A minibinder against a T9SS type A sorting domain

The surface that this binder covered was a patch of beta strands and neighbouring loops, largely hydrophobic, with a few basic side chains and some accessible backbone. It belonged to a bacterial T9SS type A sorting domain-containing protein. Every structure and every effect on binding described here came from computation, not from experiment.

The target sequence was: MRTTIQPSHNTTSIAGIYPNPFNSTTMLELNLAHSGYVQVTIVNVLGREVSRPVASWHQRGTQRLMIDADYLPAGIYFVRVVTGDGFSQVRKILLLP

The starting binder, 63 residues long, was: MSRWDLTDEQWRRLERSLSRQFRKAFPNVSSREIRRITRRLLRHLLSLDDDDEETYRPFFRFA

Predicted structure:
């Protein structure tokens, strides 16, 4: 059986969201495998979208995307990242202003 | 591991904030029940070390 080419460095991934917990602003570090559309949404514990800090085209590579939540009450939130190459991932963040 | 060490004050701020949001969403549920549900949810979510979308799927049904 032949070994296929491993695309691990061509795979979109969330490198991290920091700081977490955070006071008002945190940063999503995203390794984007292919230039394309990136959507980042913030969802509360009721399943309601409360923010959409990113909804635009980004070039491939390391993207550092600001998440400003200074208008949200203290709580646990979910960051959903969706990209044009089919990536879809969720991360839990804790806002403690 | 994504468990956070919270002080009692931080925990109470979260509990109060989430209870307020739940009372608005579920106006026919008593305040005592809202607090009970909020505490249970907080303990559950703060103990999870899981970035899997499946674990958080119920929260995305409303998005």

In the starting model, the binder's first helix lay across target Ala74, Gly75, Leu94 and Leu96 and reached the target loop carrying Val45 and Leu46. Its second helix rested on target Ile76 and Phe78, and its long tail ran past target Val90, Arg91 and Lys92. Each mutant was made from, and compared with, the best design so far, which I call the template. Mutations were always in the binder.

1. The first mutant had asparagine in place of Ser17 and leucine in place of Gln21, and predicted binding improved relative to the starting template. Asn17 kept the serine's hydrogen bond to the backbone of target Ala74, though not its packing there. Gln21 had only grazed the target, whereas Leu21 settled against target Asn44 and Leu46. Binder Leu18 also gained contact with target Val45, while binder Trp4, Ala25 and Tyr56 each lost some packing. A nonpolar side chain plausibly suited this greasy loop, but neither mutation was tested alone. Both were carried forward.

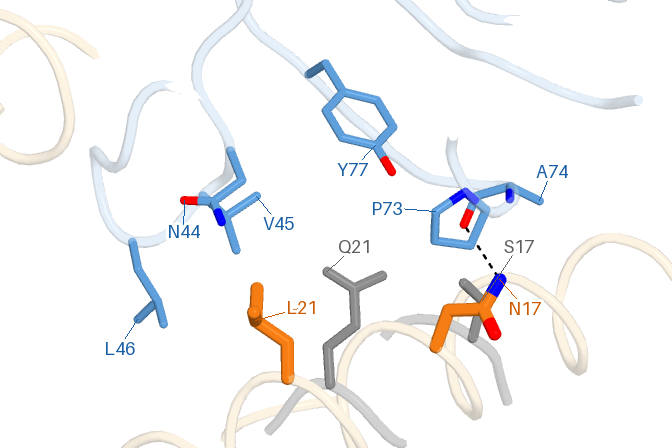
Leucine in place of Gln21 and asparagine in place of Ser17, with old side chains gray, new ones orange, and target Asn44, Val45, Leu46, Pro73, Ala74 and Tyr77 blue. These views use one predicted model apiece and draw its polar contacts as dashes; a bond that most other predictions lack is treated as absent in the text.

2. According to the structural model, tyrosine in place of Trp4, proline in place of Tyr56 and alanine in place of Arg61 increased binding. Trp4 had leaned on target Pro21, Lys92 and Leu94; Tyr4 stayed on the leucine and hydrogen-bonded to the lysine. Pro56 kept target Phe78 but released Lys92, and position 61 had no lasting contact either way. Meanwhile binder Asp50 formed a salt bridge with target Lys92, and binder Leu46 reached target Leu94. Giving that lysine polar partners may have been the benefit, although the credit belonged to the set. This mutant became the template.

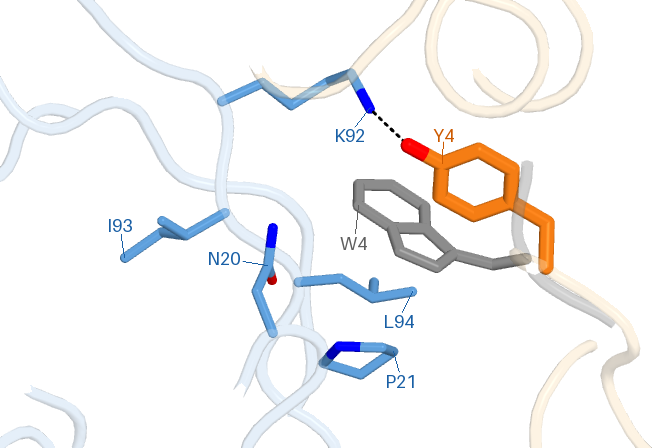
Tyrosine in place of Trp4, with target Asn20, Pro21, Lys92, Ile93 and Leu94.

3. In terms of predicted binding, glutamine in place of Leu46 with glutamate in place of Asp49 was a long step backward. The mutant could not be placed on the target with confidence, so only the old contacts offered clues. Binder Leu46 had sat against target Ile76 and Leu94, while Asp49 merely brushed target Lys92. A polar amide on that hydrophobic strand surface seemed the likelier problem, since burying it would cost hydrogen bonds to water. The template was kept.

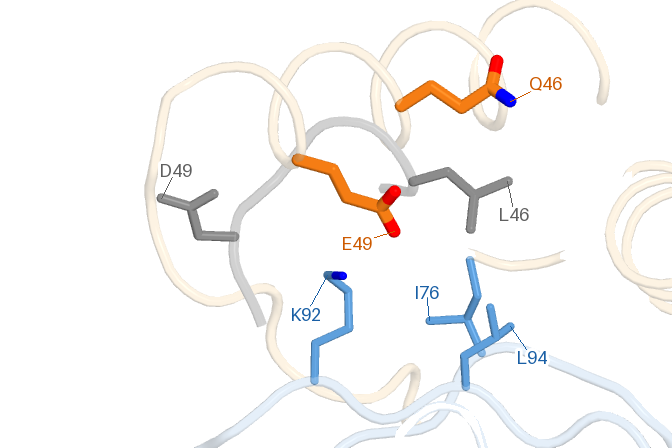
Glutamine in place of Leu46 and glutamate in place of Asp49, laid onto the template's pose, with target Ile76, Lys92 and Leu94.

4. For isoleucine in place of Leu18, phenylalanine in place of Leu46 and tryptophan in place of Phe60, the computed call was far worse. Ile18 scarcely reached target Val45, where the leucine had packed. Phe46 still met target Ile76 and Leu94, and Trp60 found no stable partner. Binder Tyr4 and Asp50 lost their bonds to target Lys92, and binder Leu14 came off target Leu96. Reshaping the hydrophobic contacts may have disturbed the polar ones nearby. Nothing was carried forward.

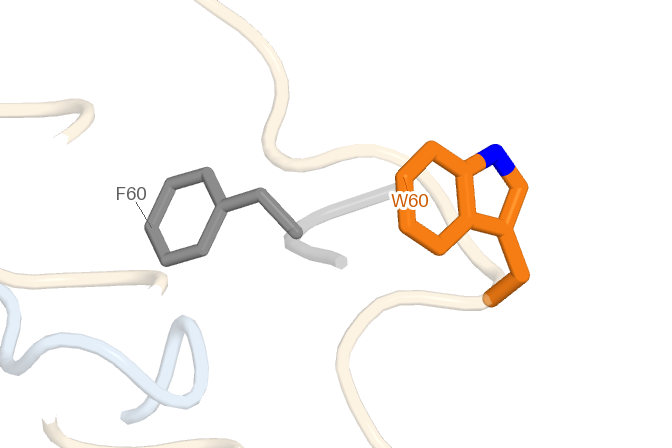
Tryptophan in place of Phe60, with the template laid onto the mutant's pose and no target residue close enough to draw.

5. With isoleucine in place of Leu14 and tyrosine in place of Phe60, modelled binding weakened greatly relative to the template. Leu14 had spanned target Ala74, Gly75, Leu94 and Leu96, but Ile14 held only the alanine and glycine. The binder shifted, and its Tyr4 lost the hydrogen bond to target Lys92. Position 60 gave up just a faint touch on target Leu46. Isoleucine branches closer to the backbone than leucine, which may have kept it from filling the same space. The template stood.

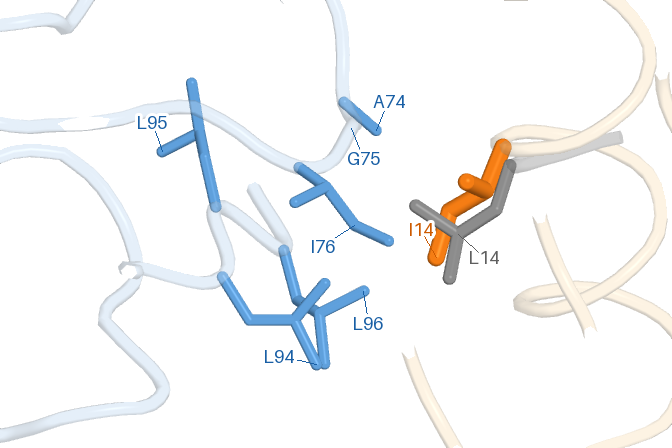
Isoleucine in place of Leu14, with target Ala74, Gly75, Ile76, Leu94, Leu95 and Leu96.

6. According to the model, phenylalanine in place of Met1, tryptophan in place of Leu14 and glutamine in place of Leu48 sharply decreased binding. No reliable complex emerged. In the template, Met1 had been free of the target, Leu48 had made a backbone hydrogen bond with target Lys92, and Leu14 had nestled between target Ala74 and Leu94. An indole ring was perhaps too large for that site, though the change at position 48 could also have contributed. The mutant was dropped.

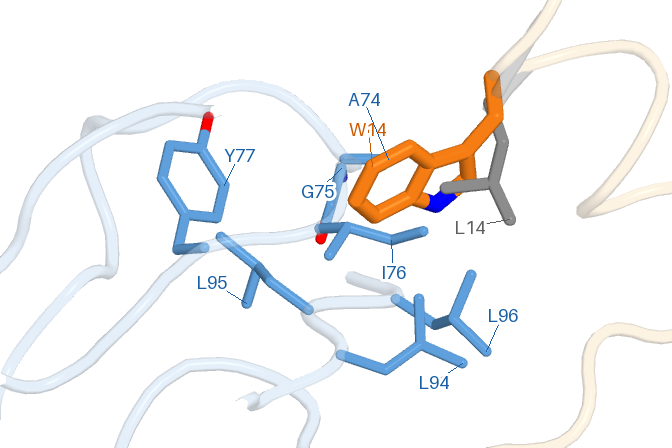
Tryptophan in place of Leu14, laid onto the template's pose, with target Ala74 to Tyr77 and Leu94 to Leu96.

7. In terms of computed binding, serine in place of Asp52 with tyrosine in place of Phe59 was neither a clear gain nor a clear loss. Ser52 just skimmed target Val90, where the aspartate had made no regular contact. Tyr59 gave up the phenylalanine's packing against target Leu46, which suggested that this tail contact counted for little. The template stayed.

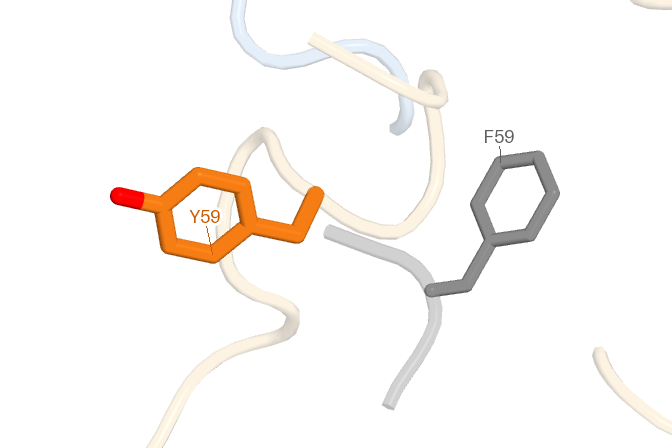
Tyrosine in place of Phe59, with the template laid onto the mutant's pose and no target residue within drawing range.

8. For lysine in place of Arg13 and serine in place of Glu53, the prediction was essentially no difference. Arg13 had hydrogen-bonded to the backbone of target Pro97; Lys13 lay against target Ala74 instead. Glu53 had hardly met target Val90, and Ser53 rested on target Lys92. Binder Leu45 picked up target Val45, and binder Asp51 formed a salt bridge with target Arg91. These new contacts brought no net benefit, and the template was retained.

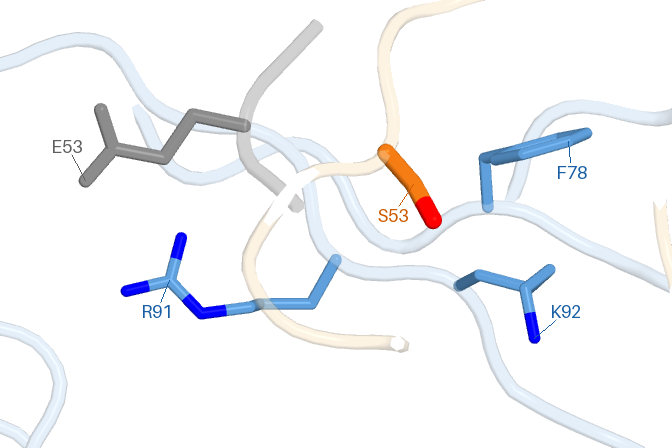
Serine in place of Glu53, with the template laid onto the mutant's pose, beside target Phe78, Arg91 and Lys92.

9. The next mutant had alanine in place of Leu21, glutamate in place of Asp50 and serine in place of Phe62, and predicted binding weakened severely. Ala21 lost the leucine's packing on target Asn44 and only grazed target Leu46. Glu50 kept the aspartate's hydrogen bond to target Asn20 but not its salt bridge with target Lys92, and binder Tyr4 let go of that lysine too. Position 62 was unengaged before and after. Damage at separate parts of the interface probably added up. The template was unchanged.

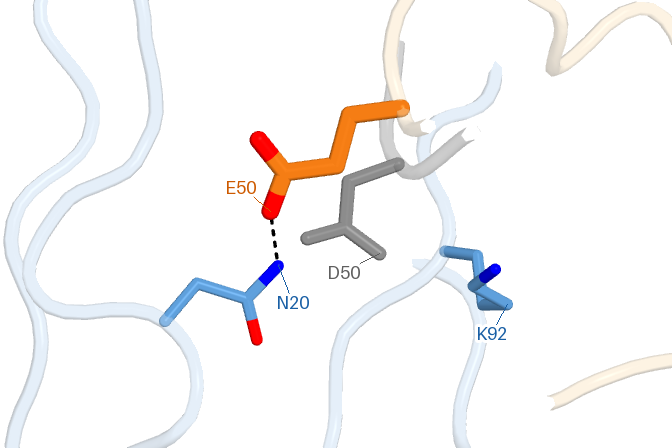
Glutamate in place of Asp50, with target Asn20 and Lys92.

10. In the structural model, proline in place of Leu18, isoleucine in place of Leu45 and alanine in place of Glu53 greatly decreased binding. There was no trustworthy pose to inspect. Leu18 had covered target Val45, while Leu45 had covered target Ile76 and Phe78 and made a backbone hydrogen bond with target Lys92; Glu53 had been marginal. Proline tends to break helices, and isoleucine favors them less than leucine does, so either helix might have suffered. None of these mutations was kept.

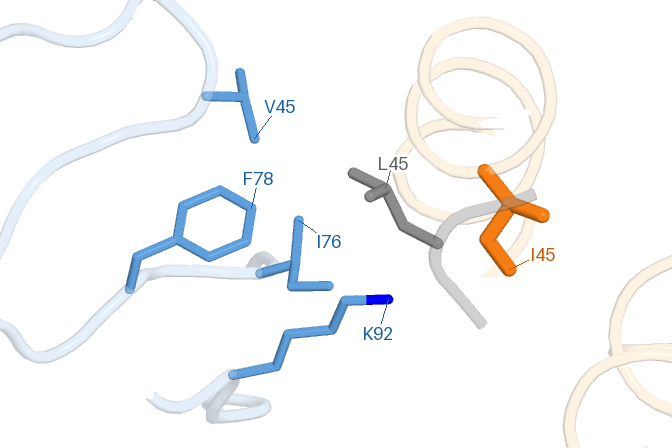
Isoleucine in place of Leu45, with target Val45, Ile76, Phe78 and Lys92.

11. In terms of expected binding, glutamate in place of Asp50 with glycine in place of Phe62 was a step backward. Asp50 had linked target Asn20 and Lys92, but Glu50 held neither, and the bond from binder Tyr4 to the lysine disappeared. Position 62 had no persistent contact in either form, which pointed toward the glutamate. Its charge was the same, but an extra methylene presumably put the carboxylate in the wrong place. The template remained.

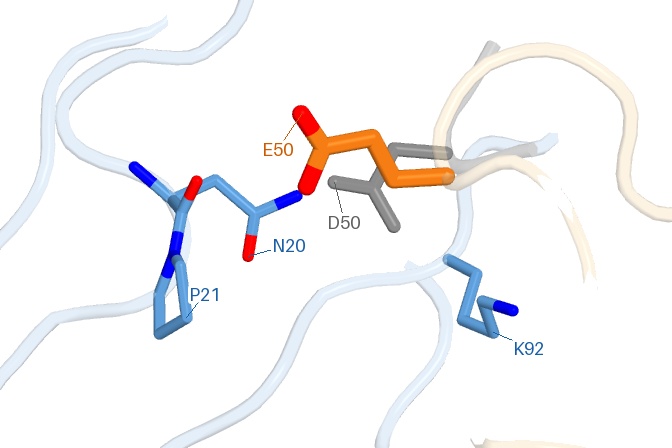
Glutamate in place of Asp50, with target Asn20, Pro21 and Lys92.

12. For valine in place of Met1, glutamine in place of Asp51 and tyrosine in place of Phe60, the computed call was about the same. Position 1 stayed unengaged, Gln51 brushed target Arg91 as the aspartate had, and Tyr60 lost a glancing contact with target Leu46. Unlike its neighbour Asp50, binder Asp51 appeared dispensable. The template was not replaced.

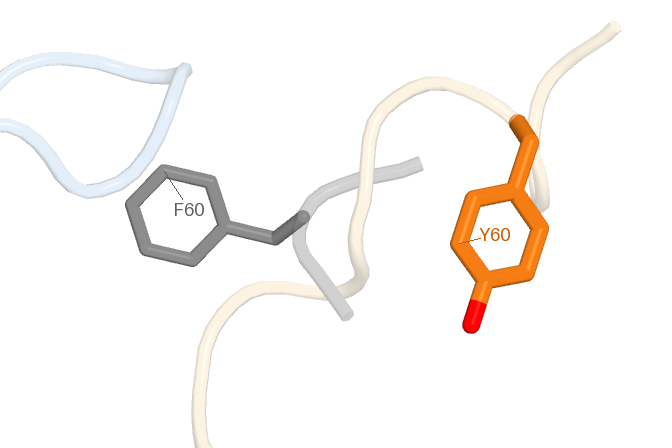
Tyrosine in place of Phe60, with the template laid onto the mutant's pose and no target residue near enough to show.

13. With alanine in place of Thr38, glutamate in place of Asp50 and tyrosine in place of Phe60, predicted binding weakened. Neither Ala38 nor Tyr60 engaged the target. Glu50 lost target Asn20 and scarcely reached target Lys92, which again lost its bond to binder Tyr4. Binder Gln10, Arg13 and Leu14 now gathered against target Pro97, but Gln10 left target Leu96 and Arg13 gave up its hydrogen bond. The result again fitted a need for the shorter acid at position 50, and the template stood.

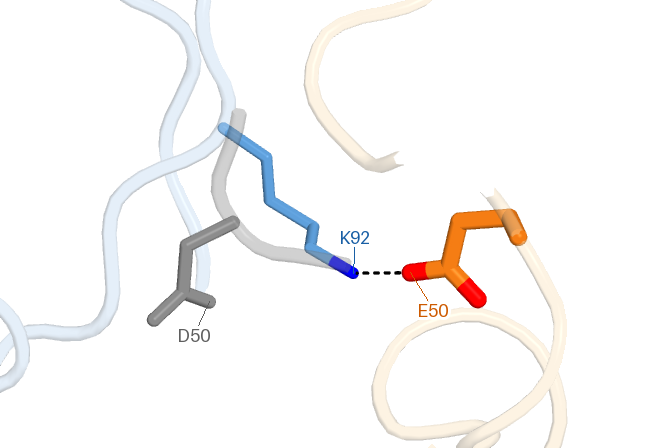
Glutamate in place of Asp50, with the template laid onto the mutant's pose, beside target Lys92.

14. According to the model, tryptophan in place of Leu21, tyrosine in place of Asp50 and threonine in place of Glu53 decreased binding by a wide margin. Trp21 kept target Asn44 and Leu46 and added target Tyr77, yet binder Phe22 came off target Val45 and binder Phe26 off target Leu46. Tyr50 lay against target Lys92 without the aspartate's polar bonds, and binder Tyr4 lost its hydrogen bond. Thr53 remained peripheral. The large ring may have displaced its neighbours while the lysine lost its countercharge. The mutant was discarded.

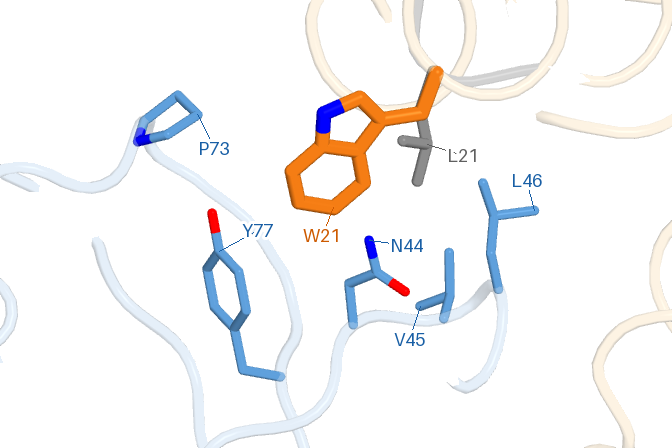
Tryptophan in place of Leu21, with target Asn44, Val45, Leu46, Pro73 and Tyr77.

15. In terms of modelled binding, leucine in place of Phe22 with tyrosine in place of Phe60 was a large step backward. Phe22 had pressed on target Val45 and Leu46, whereas Leu22 held nothing consistently, and Tyr60 only skimmed target Arg80. The binder moved, breaking the contacts of its Tyr4, Gln10 and Arg13 with target Lys92, Leu96 and Pro97, respectively. Since Tyr60 had been tolerated in mutant 12, the lost reach of the ring at position 22 was the likelier cause. The template was kept.

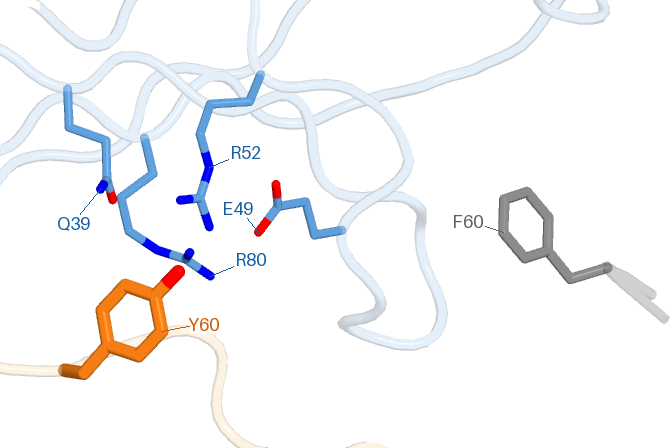
Tyrosine in place of Phe60, with the template laid onto the mutant's pose, near target Gln39, Glu49, Arg52 and Arg80.

16. For glutamine in place of Met1 and tyrosine in place of Phe60, the prediction was worse. Neither residue at position 1 had a stable partner on the target, and position 60 lost only its light touch on target Leu46. The contacts did not explain this result. Neither mutation went forward.

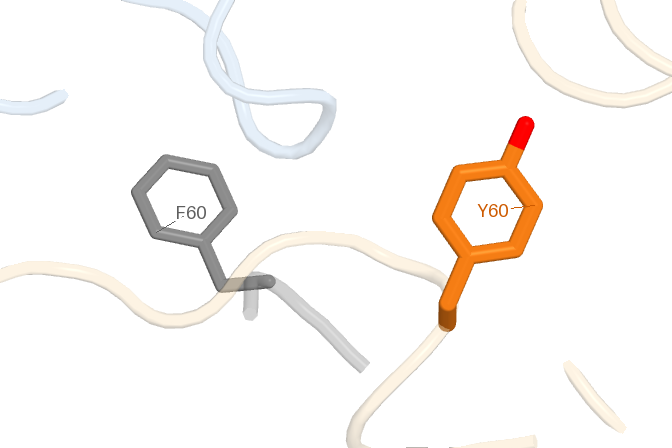
Tyrosine in place of Phe60, with the template superposed on the mutant's pose and no target residue close enough to draw.

17. With asparagine in place of Asp49 and tyrosine in place of Phe60, computed binding was roughly unchanged relative to the template. Asp49 had grazed target Lys92 and Phe60 had grazed target Leu46; their replacements did neither. An acid merely near the lysine apparently contributed little. The template stayed.

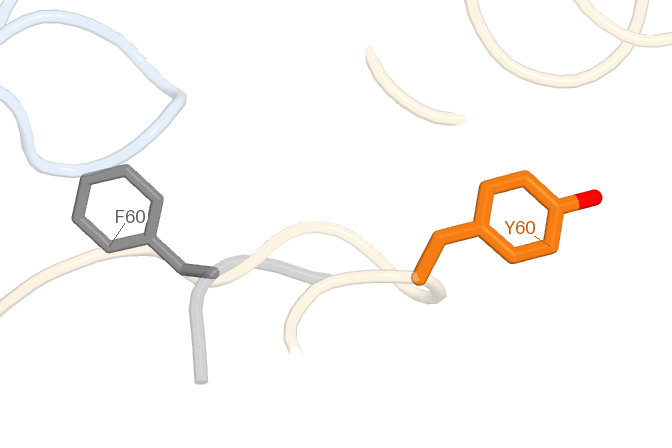
Tyrosine in place of Phe60, with the template overlaid on the mutant's pose and no target residue within drawing range.

18. According to the structural model, phenylalanine in place of Asn17 and arginine in place of Leu21 decreased binding steeply. The mutant's position on the target was uncertain. A phenylalanine side chain could not have replaced the hydrogen bond from Asn17 to the backbone of target Ala74, and arginine brought a charge to where Leu21 had met target Asn44 and Leu46. Either could have been responsible, and neither was adopted.

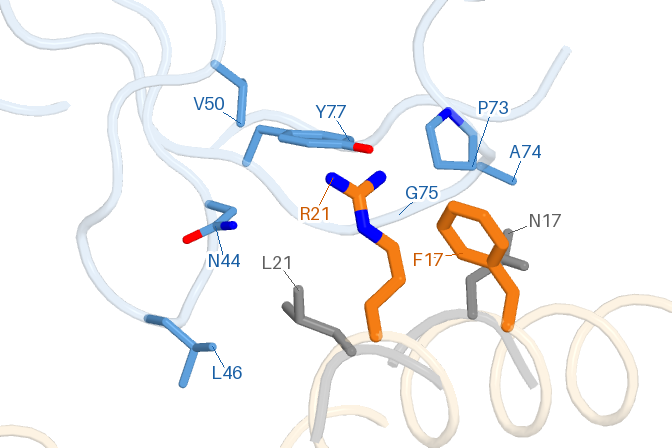
Arginine in place of Leu21 and phenylalanine in place of Asn17, laid onto the template's pose, with target Asn44, Leu46, Val50, Pro73, Ala74, Gly75 and Tyr77.

The best design overall was therefore mutant 2, carrying Tyr4, Asn17, Leu21, Pro56 and Ala61. It was predicted to bind far better than the starting design, and its interface was modelled with confidence.

Its sequence was: MSRYDLTDEQWRRLERNLSRLFRKAFPNVSSREIRRITRRLLRHLLSLDDDDEETPRPFFAFA

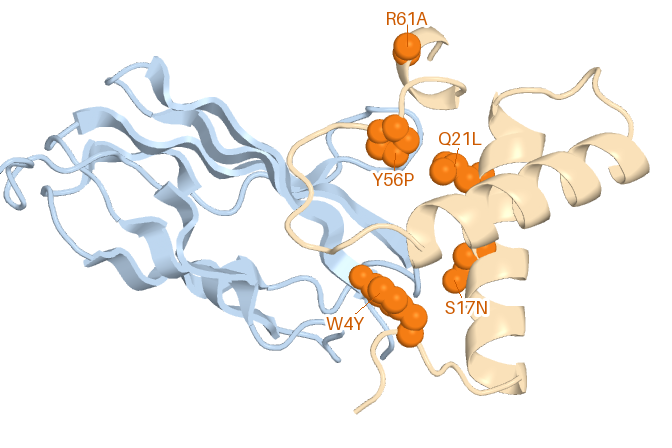
The whole final complex, with the target pale blue, the binder pale orange and the side chains that differ from the start as orange spheres.

So what did this target want from a binder? The predictions favored closely fitted hydrophobic side chains: binder Leu14 between target Ala74, Gly75, Leu94 and Leu96; binder Leu18, Leu21 and Phe22 around target Val45 and Leu46; and binder Leu45 and Leu46 over target Ile76, Phe78 and Leu94. They also favored well-placed polar partners for target Lys92, namely a tyrosine at binder position 4 and a short acid, aspartate, at 50, alongside a small polar residue at 17 facing the backbone of target Ala74. Binder positions 13, 49, 51 to 53, 59 and 60 each tolerated at least one substitution.

Because mutations always came in groups, the warnings were inferences. The predictions went against polar or charged residues on the hydrophobic patches, proline within a helix, isoleucine or bulky aromatics in place of the interface leucines, smaller side chains at binder positions 21 and 22, and even so mild a change as glutamate in place of Asp50.